User: The target is the transcriptional regulator MraZ from Chlamydiota.

Target sequence: MWKKVEKMTMTDSYFSGSYHAKVDEKNRFVLPQELRYQLVDDGRLEFVIALGMNGCLTIYKTGDMARIVEEFRKRQHVAKFQKFFTLFFSTLFHTTCDKIGRVMIPAVLKEAAQIESEITLAGALSKIEIWPKKTYAAQLESYLGSNEGTSEMQELMQEAFSLLSEETNGVVPEAAGEWKKIQI

Starting minibinder: VDEDDLDDLLELFANNPSADTYKKVVKEMRKLMKEMEEDVEEAERNNGGADAEEMLEFFLLLVRFFFV

Here is the predicted structure of the unmutated complex.
Amino acid sequence: MWKKVEKMTMTDSYFSGSYHAKVDEKNRFVLPQELRYQLVDDGRLEFVIALGMNGCLTIYKTGDMARIVEEFRKRQHVAKFQKFFTLFFSTLFHTTCDKIGRVMIPAVLKEAAQIESEITLAGALSKIEIWPKKTYAAQLESYLGSNEGTSEMQELMQEAFSLLSEETNGVVPEAAGEWKKIQI
Amino acid sequence: VDEDDLDDLLELFANNPSADTYKKVVKEMRKLMKEMEEDVEEAERNNGGADAEEMLEFFLLLVRFFFV
């Protein structure tokens, strides 16, 4: 089942690495070239920015968004799924960057994610996470087990992988243990 | 949040986007994902079959998209 879900939701590219950036007085930051290269889809650099489920600002590929939309269309008759996607689509900002890679952060997102002048951009395979620099260190400590402040979404992900192990004979992805380096 | 409160939240966000209403929308999404996980567990306990498999598939699709 997990391999089927991966084919439904994933393009072939991935994001990795940690990068520091600053937010200017016009609410813009420079998206590193390494991450921009992976965002290109059919020669276009268009993507979606939203508040992620873990409270960080998140960039999604337009192609991945199109895939999840198609999977939702197949399931529109289920009330709880319809309710979820109605909420999700209301949260999305479609955007791009300029020629030097500047991305403008919508004011509502900057406030909701508590973005200040310094951010860390983290490649997280299918998406780019954007954290306030001060919050990023605390998030890494939570993954390493030094704080009790783990998000309930991490627990949900661990439970989902437990369900996969019981149903499939395949290898379960080790997403919770993939965070290995702090680049400051 | 019941249906009337959710409709009110979406109207407020659509008409007057604010960080507070945005965060409430995302909080409701997290709640719905947790309910979906509980629904999958209940379906697996009761009968399994095609309905439980479809619910699990969709839940894993969301986990893949948002967390992996």

Reply: All structures here are modeled, so read every effect on binding as a prediction rather than a measurement.

User: What happens with L32W/M33F/E53V in the binder?

Reply: This candidate is expected to be a weaker binder than the start. In binder helix 2, Trp32 gains the target's Lys80 and Phe81 but leaves Lys83, while Phe33 keeps only Phe84 of methionine's target partners, losing Met53 and Leu156. In helix 3, Val53 removes a negative charge near the target's Glu167. The binder shifts, perhaps because two rigid rings fit less easily than the flexible chains they replace.

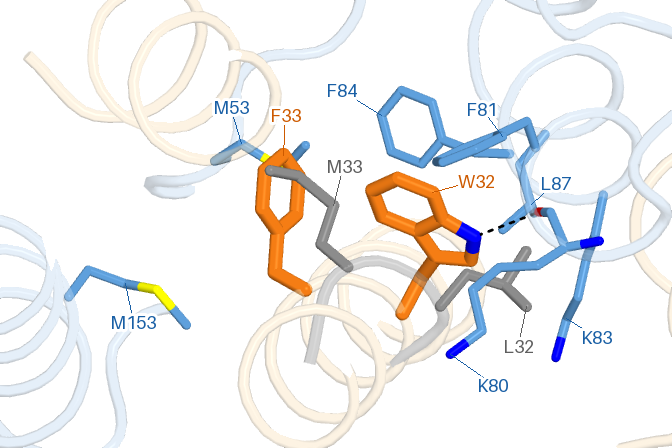
L32W/M33F near the target's Lys80, Phe81 and Phe84, with old side chains gray, new ones orange and target residues blue. Throughout, dashed lines are the polar contacts of just the one model drawn; a bond that most other predictions lack is treated as absent in the text.

User: How about K23R/M36F/E57L?

Reply: It is inferior to the start by the score. Arg23 adds hydrogen bonds to the target backbone at Glu111 and Ala112. However, Phe36 loses the target's Lys80 and Phe84, keeping only Phe81, and Leu57 preserves its packing but cannot form glutamate's salt bridges to target Lys4 and Arg75. No single swap can be blamed.

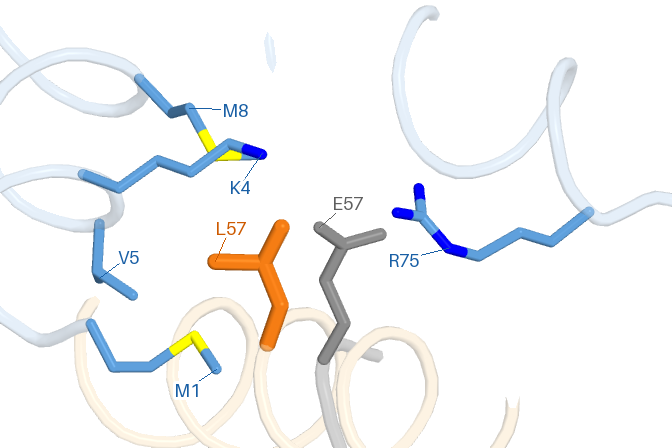
E57L beside the target's Met1, Lys4, Met8 and Arg75.

User: And E28R/E37D/F58I?

Reply: These swaps are predicted to be severely damaging. In the start, Glu28 touches the target's Leu87, Glu37 its Glu159, and Phe58 its Arg75, Phe81 and Phe85. Removing a ring from that aromatic cluster may be costly, but the candidate cannot be placed reliably, so there are no new contacts to check.

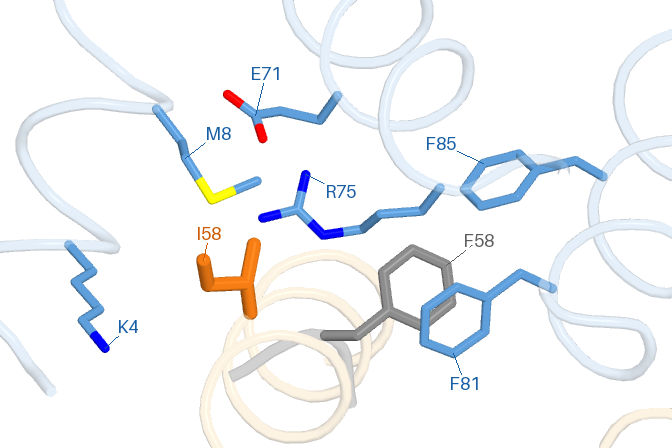
F58I with the target's Arg75, Phe81 and Phe85.

User: What does K23F/M29A do?

Reply: The calculation strongly disfavors it against the start. Met29 reaches from helix 2 into the target's hydrophobic patch of Met53, Phe84, Leu87 and Phe88, whereas alanine reaches only Phe84. Phe23 loses lysine's contact with target Ala112, and the binder moves. An underfilled patch is a plausible cause, though the swaps are not separated.

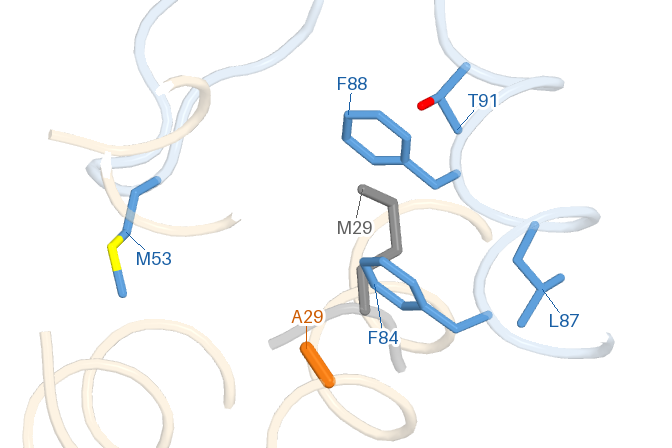
M29A among the target's Met53, Phe84, Leu87 and Phe88.

User: What about V1K/L60R/V63M?

Reply: It is expected to be a much weaker binder than the start. On helix 3, Leu60 lies against the target's Met1, Trp2, Ala160 and Leu164, and Val63 against its Met157 and Ala160. Neither replacement holds a contact, and the binder shifts. Binder position 1 makes no lasting contact either way, so the likelier problem is putting charge and extra length against a nonpolar surface.

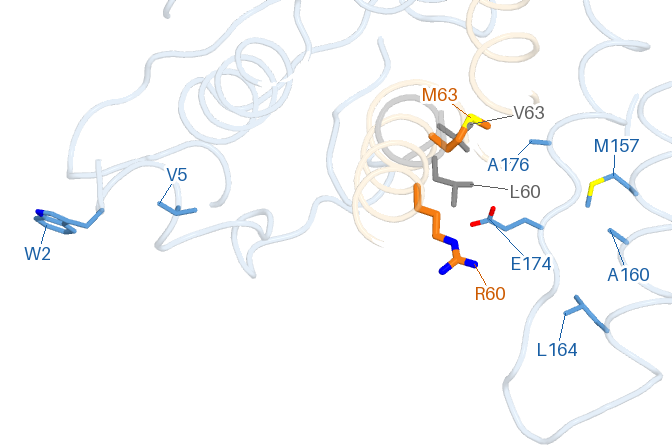
L60R/V63M near the target's Trp2, Met157, Ala160 and Leu164.

User: How does A19H/F58W fare?

Reply: By the score, it is inferior to the start. His19 trades alanine's packing against target Glu111 and Ala112 for Gln114 and a hydrogen bond to the Ala112 backbone. Trp58 keeps phenylalanine's partners and adds the target's Glu71 and Phe72. Yet the binder moves and its Tyr22 loses hydrogen bonds, suggesting that larger rings gain local contacts at a cost to the overall fit.

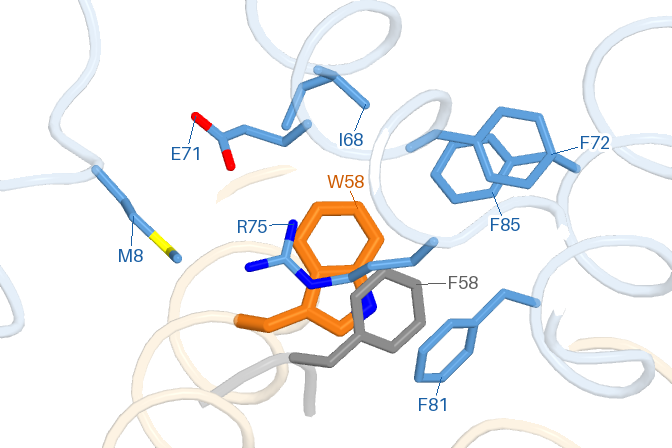
F58W beside the target's Glu71, Phe72, Phe81 and Phe85.

User: And K23N/E37R/R64A?

Reply: This set is predicted to be tolerated without gain, so the start remains the best design so far. Arg37 removes a like-charge pairing with target Glu159 and reaches Trp179, Lys180 and Ile182 in the target's tail. Asn23 lets go of target Ala112, and Ala64 gives up the target's Trp2, Val5 and Met10, only grazing Thr9. The binder shifts, and gains and losses may cancel.

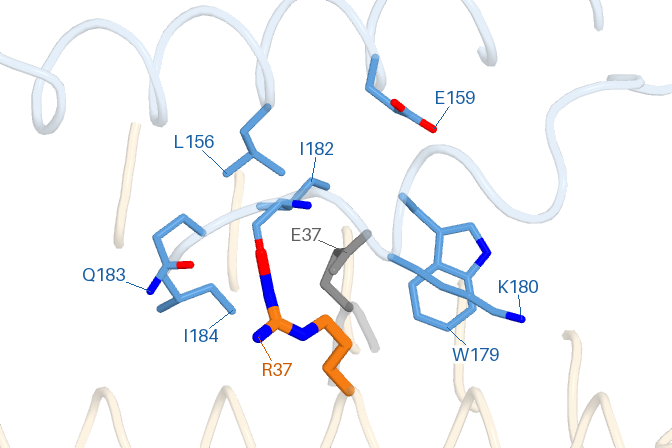
E37R with the target's Glu159, Trp179, Lys180 and Ile182.

User: What comes of Y22L/V25I/E37D?

Reply: It is about level with the start by the score and is not kept. Leu22 still meets the target's Leu51 and Thr91, but loses tyrosine's hydrogen bonds to their backbones and its contacts with Val108 and Leu109. Ile25 retains target Leu87 and Thr91, while the shorter Asp37 withdraws from target Glu159. The tyrosine's hydrogen bonds therefore seem dispensable, at least in this combination.

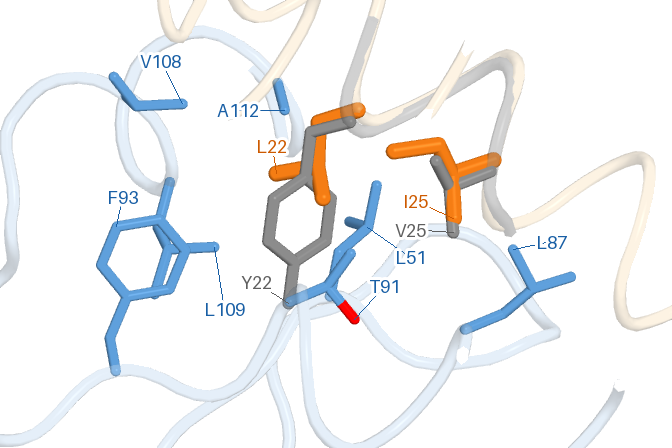
Y22L/V25I near the target's Leu51, Leu87 and Thr91.

User: How about M36I/E41V?

Reply: This candidate is expected to be a stronger binder and becomes the best design so far. Glu41, on helix 2, sits near the target's similarly charged Glu159; valine instead packs against that residue and Leu163. Ile36 keeps the target's Lys80 and Phe81 but loses Phe84. Replacing repulsion with nonpolar contact plausibly explains the gain, although neither swap is tested alone. Both carry forward.

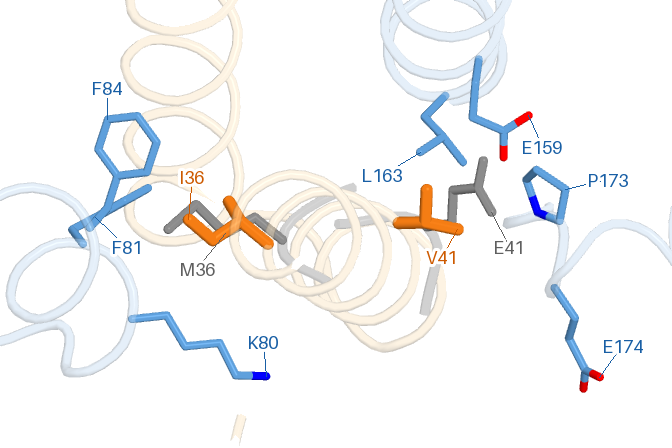
M36I/E41V beside the target's Lys80, Phe81, Glu159 and Leu163.

User: What does L6A/L61F do on that background?

Reply: The calculation neither favors nor disfavors it, so it is set aside. In helix 1, Ala6 keeps the target's Leu87 but loses Lys83. In helix 3, Phe61 retains only target Ile68, where leucine also reaches Val5, Met8, Thr9 and Glu71. A new salt bridge from binder Lys34 to target Glu152 may help compensate.

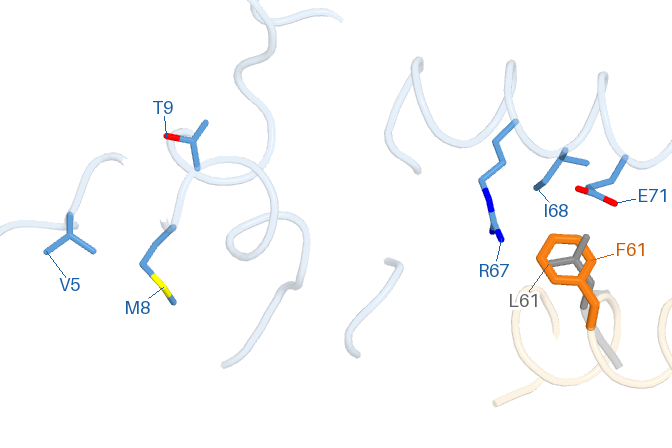
L61F among the target's Val5, Met8, Thr9, Ile68 and Glu71.

User: And A19G/V26L/M29R?

Reply: Relative to the best design so far, it is predicted to be damaging. Gly19 exchanges packing for a backbone hydrogen bond to target Glu111, and Leu26 keeps the target's Leu51 and Met53. Arg29 retains methionine's partners and even hydrogen-bonds to the target's Leu51 backbone, while binder Tyr22 loses its bond there. Placing a charge in the hydrophobic patch may cost more than the new bond repays.

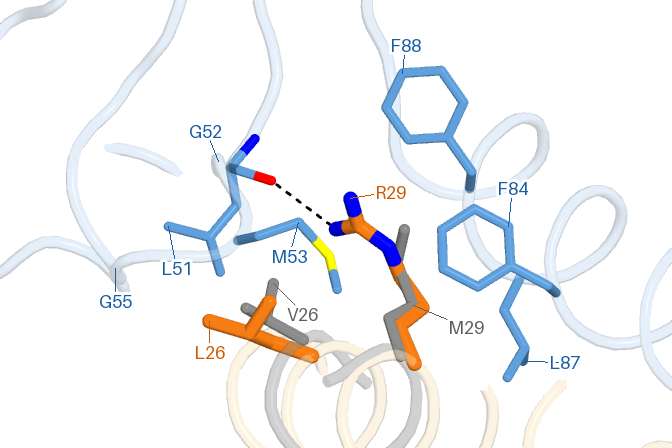
V26L/M29R near the target's Leu51, Met53, Phe84 and Phe88.

User: What happens with E54H/E57N?

Reply: These helix 3 swaps are predicted to be tolerated, leaving the best design so far unchanged. His54 replaces a salt bridge to target Arg75 with packing and a hydrogen bond, keeping the backbone bond. Asn57 loses the salt bridges to target Lys4 and Arg75 and merely brushes Trp2. Those charge pairs appear not to be essential.

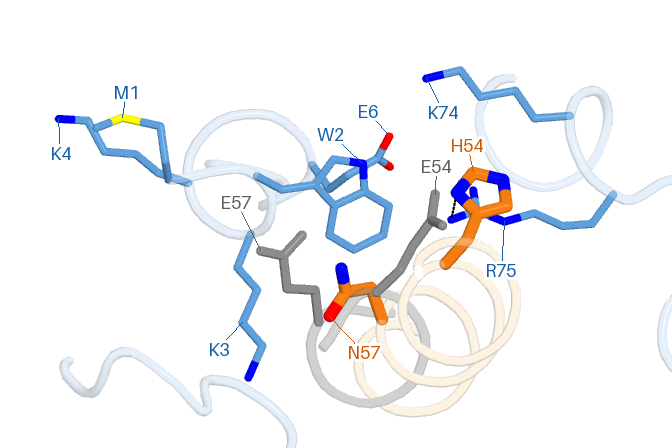
E54H/E57N with the target's Trp2, Lys4 and Arg75.

User: How does L32D/R45E fare?

Reply: By the score, it is far inferior to the best design so far. Leu32 rests against the target's Lys80, Lys83 and Phe84, whereas aspartate only skims this helix. Binder position 45 has no stable contact before or after. Despite the nearby positive charges, the site probably suits a side chain that can cover the phenyl ring and the lysines' hydrocarbon stems, though Glu45 may share the blame.

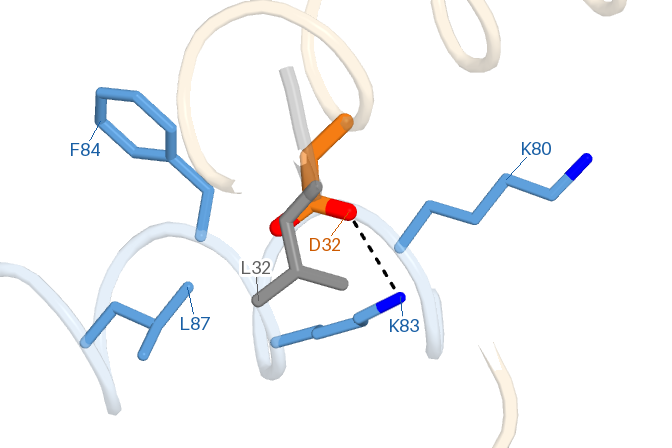
L32D beside the target's Lys80, Lys83, Phe84 and Leu87.

User: What about K23H/E44M?

Reply: It is expected to bind about as well as the best design so far and is not adopted. His23 keeps lysine's contact with target Ala112 and adds a hydrogen bond to its backbone. Met44 reaches the target's Glu167, where glutamate only grazes Leu163. Polar contacts lost by binder Tyr22, Glu54 and Glu57 may offset these additions.

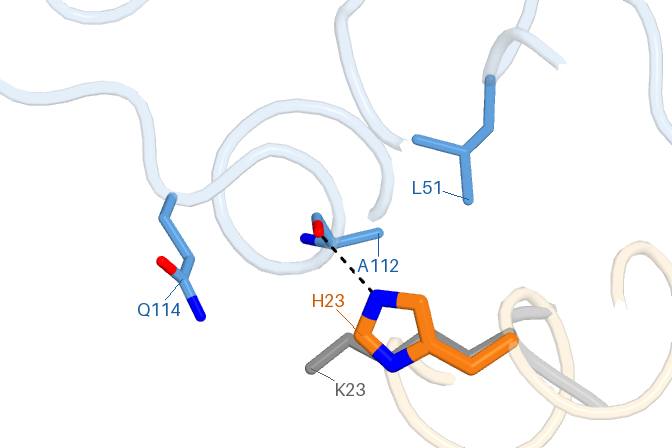
K23H near the target's Leu51, Ala112 and Gln114.

User: And A19G/K34I/E57R?

Reply: The calculation favors this candidate, making it the best design so far with all three swaps retained. Ile34 meets the target's Glu152, where lysine has no steady partner. Arg57 leaves the target's Met1, Lys4 and Arg75 for Leu164, and Gly19 loosens its contact with target Glu111 and Ala112. The binder resettles, bringing its Val1, Leu6 and Leu9 onto the target's Lys83, Thr86 and Leu87, respectively. The gain may come from this broader rearrangement.

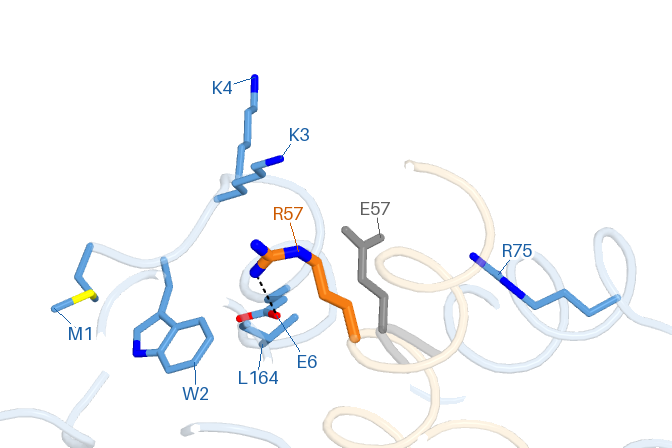
E57R with the target's Met1, Lys4, Arg75 and Leu164.

User: What does D2W/L32E/V68Q do?

Reply: It is expected to be a weaker binder than the best design so far. Glu32 keeps the target's Lys83 and Phe84 but loses Lys80. At the binder's ends, Trp2 loses a faint contact with target Lys83, and Gln68 preserves valine's contacts with target Lys127 and Met157. An acid at position 32 again looks unsuitable, although glutamate's longer chain may salvage more packing than aspartate's.

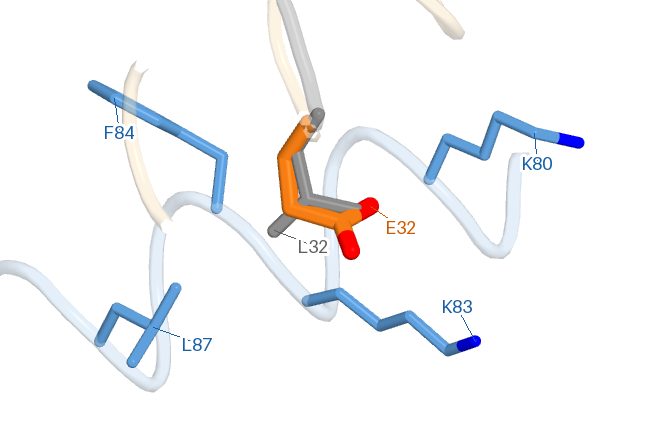
L32E beside the target's Lys80, Lys83, Phe84 and Leu87.

User: Which design is best overall?

Reply: The one carrying A19G/K34I/M36I/E41V/E57R, which is expected to be a stronger binder than the start and has a confidently modeled interface.

Its sequence: VDEDDLDDLLELFANNPSGDTYKKVVKEMRKLMIEIEEDVVEAERNNGGADAEEMLRFFLLLVRFFFV

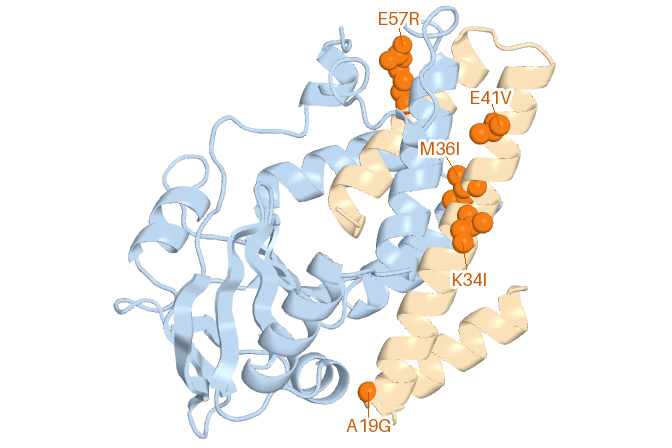
The whole final complex, with the target pale blue, the binder pale orange and side chains that differ from the start as orange spheres.

User: What does this target want from a binder?

Reply: The predictions favor a broad hydrophobic face, though the swaps come in groups, so preferences at single positions are inferred. On binder helix 2, flexible or aliphatic side chains at Met29, Leu32, Met33 and Ile36 cover the target's Met53 and its helix from Lys80 to Phe88. On helix 3, aromatic Phe58, Phe65, Phe66 and Phe67 meet the target around Ile68, Phe84 and Phe85, while aliphatic Leu60 and Val63 cover its Met157 region. Branched nonpolar residues at binder positions 34 and 41 appear to suit the edge near target Glu152, Glu159 and Leu163.

Binder positions 22, 23, 54, 57 and 64 seem more permissive, and extra hydrogen bonds do not guarantee a gain. The predictions argue against shrinking or charging position 29, putting an acid at 32, replacing Phe58 with isoleucine or tryptophan, adding charge and length at 60 and 63, or crowding 32, 33 and 36 with aromatic rings.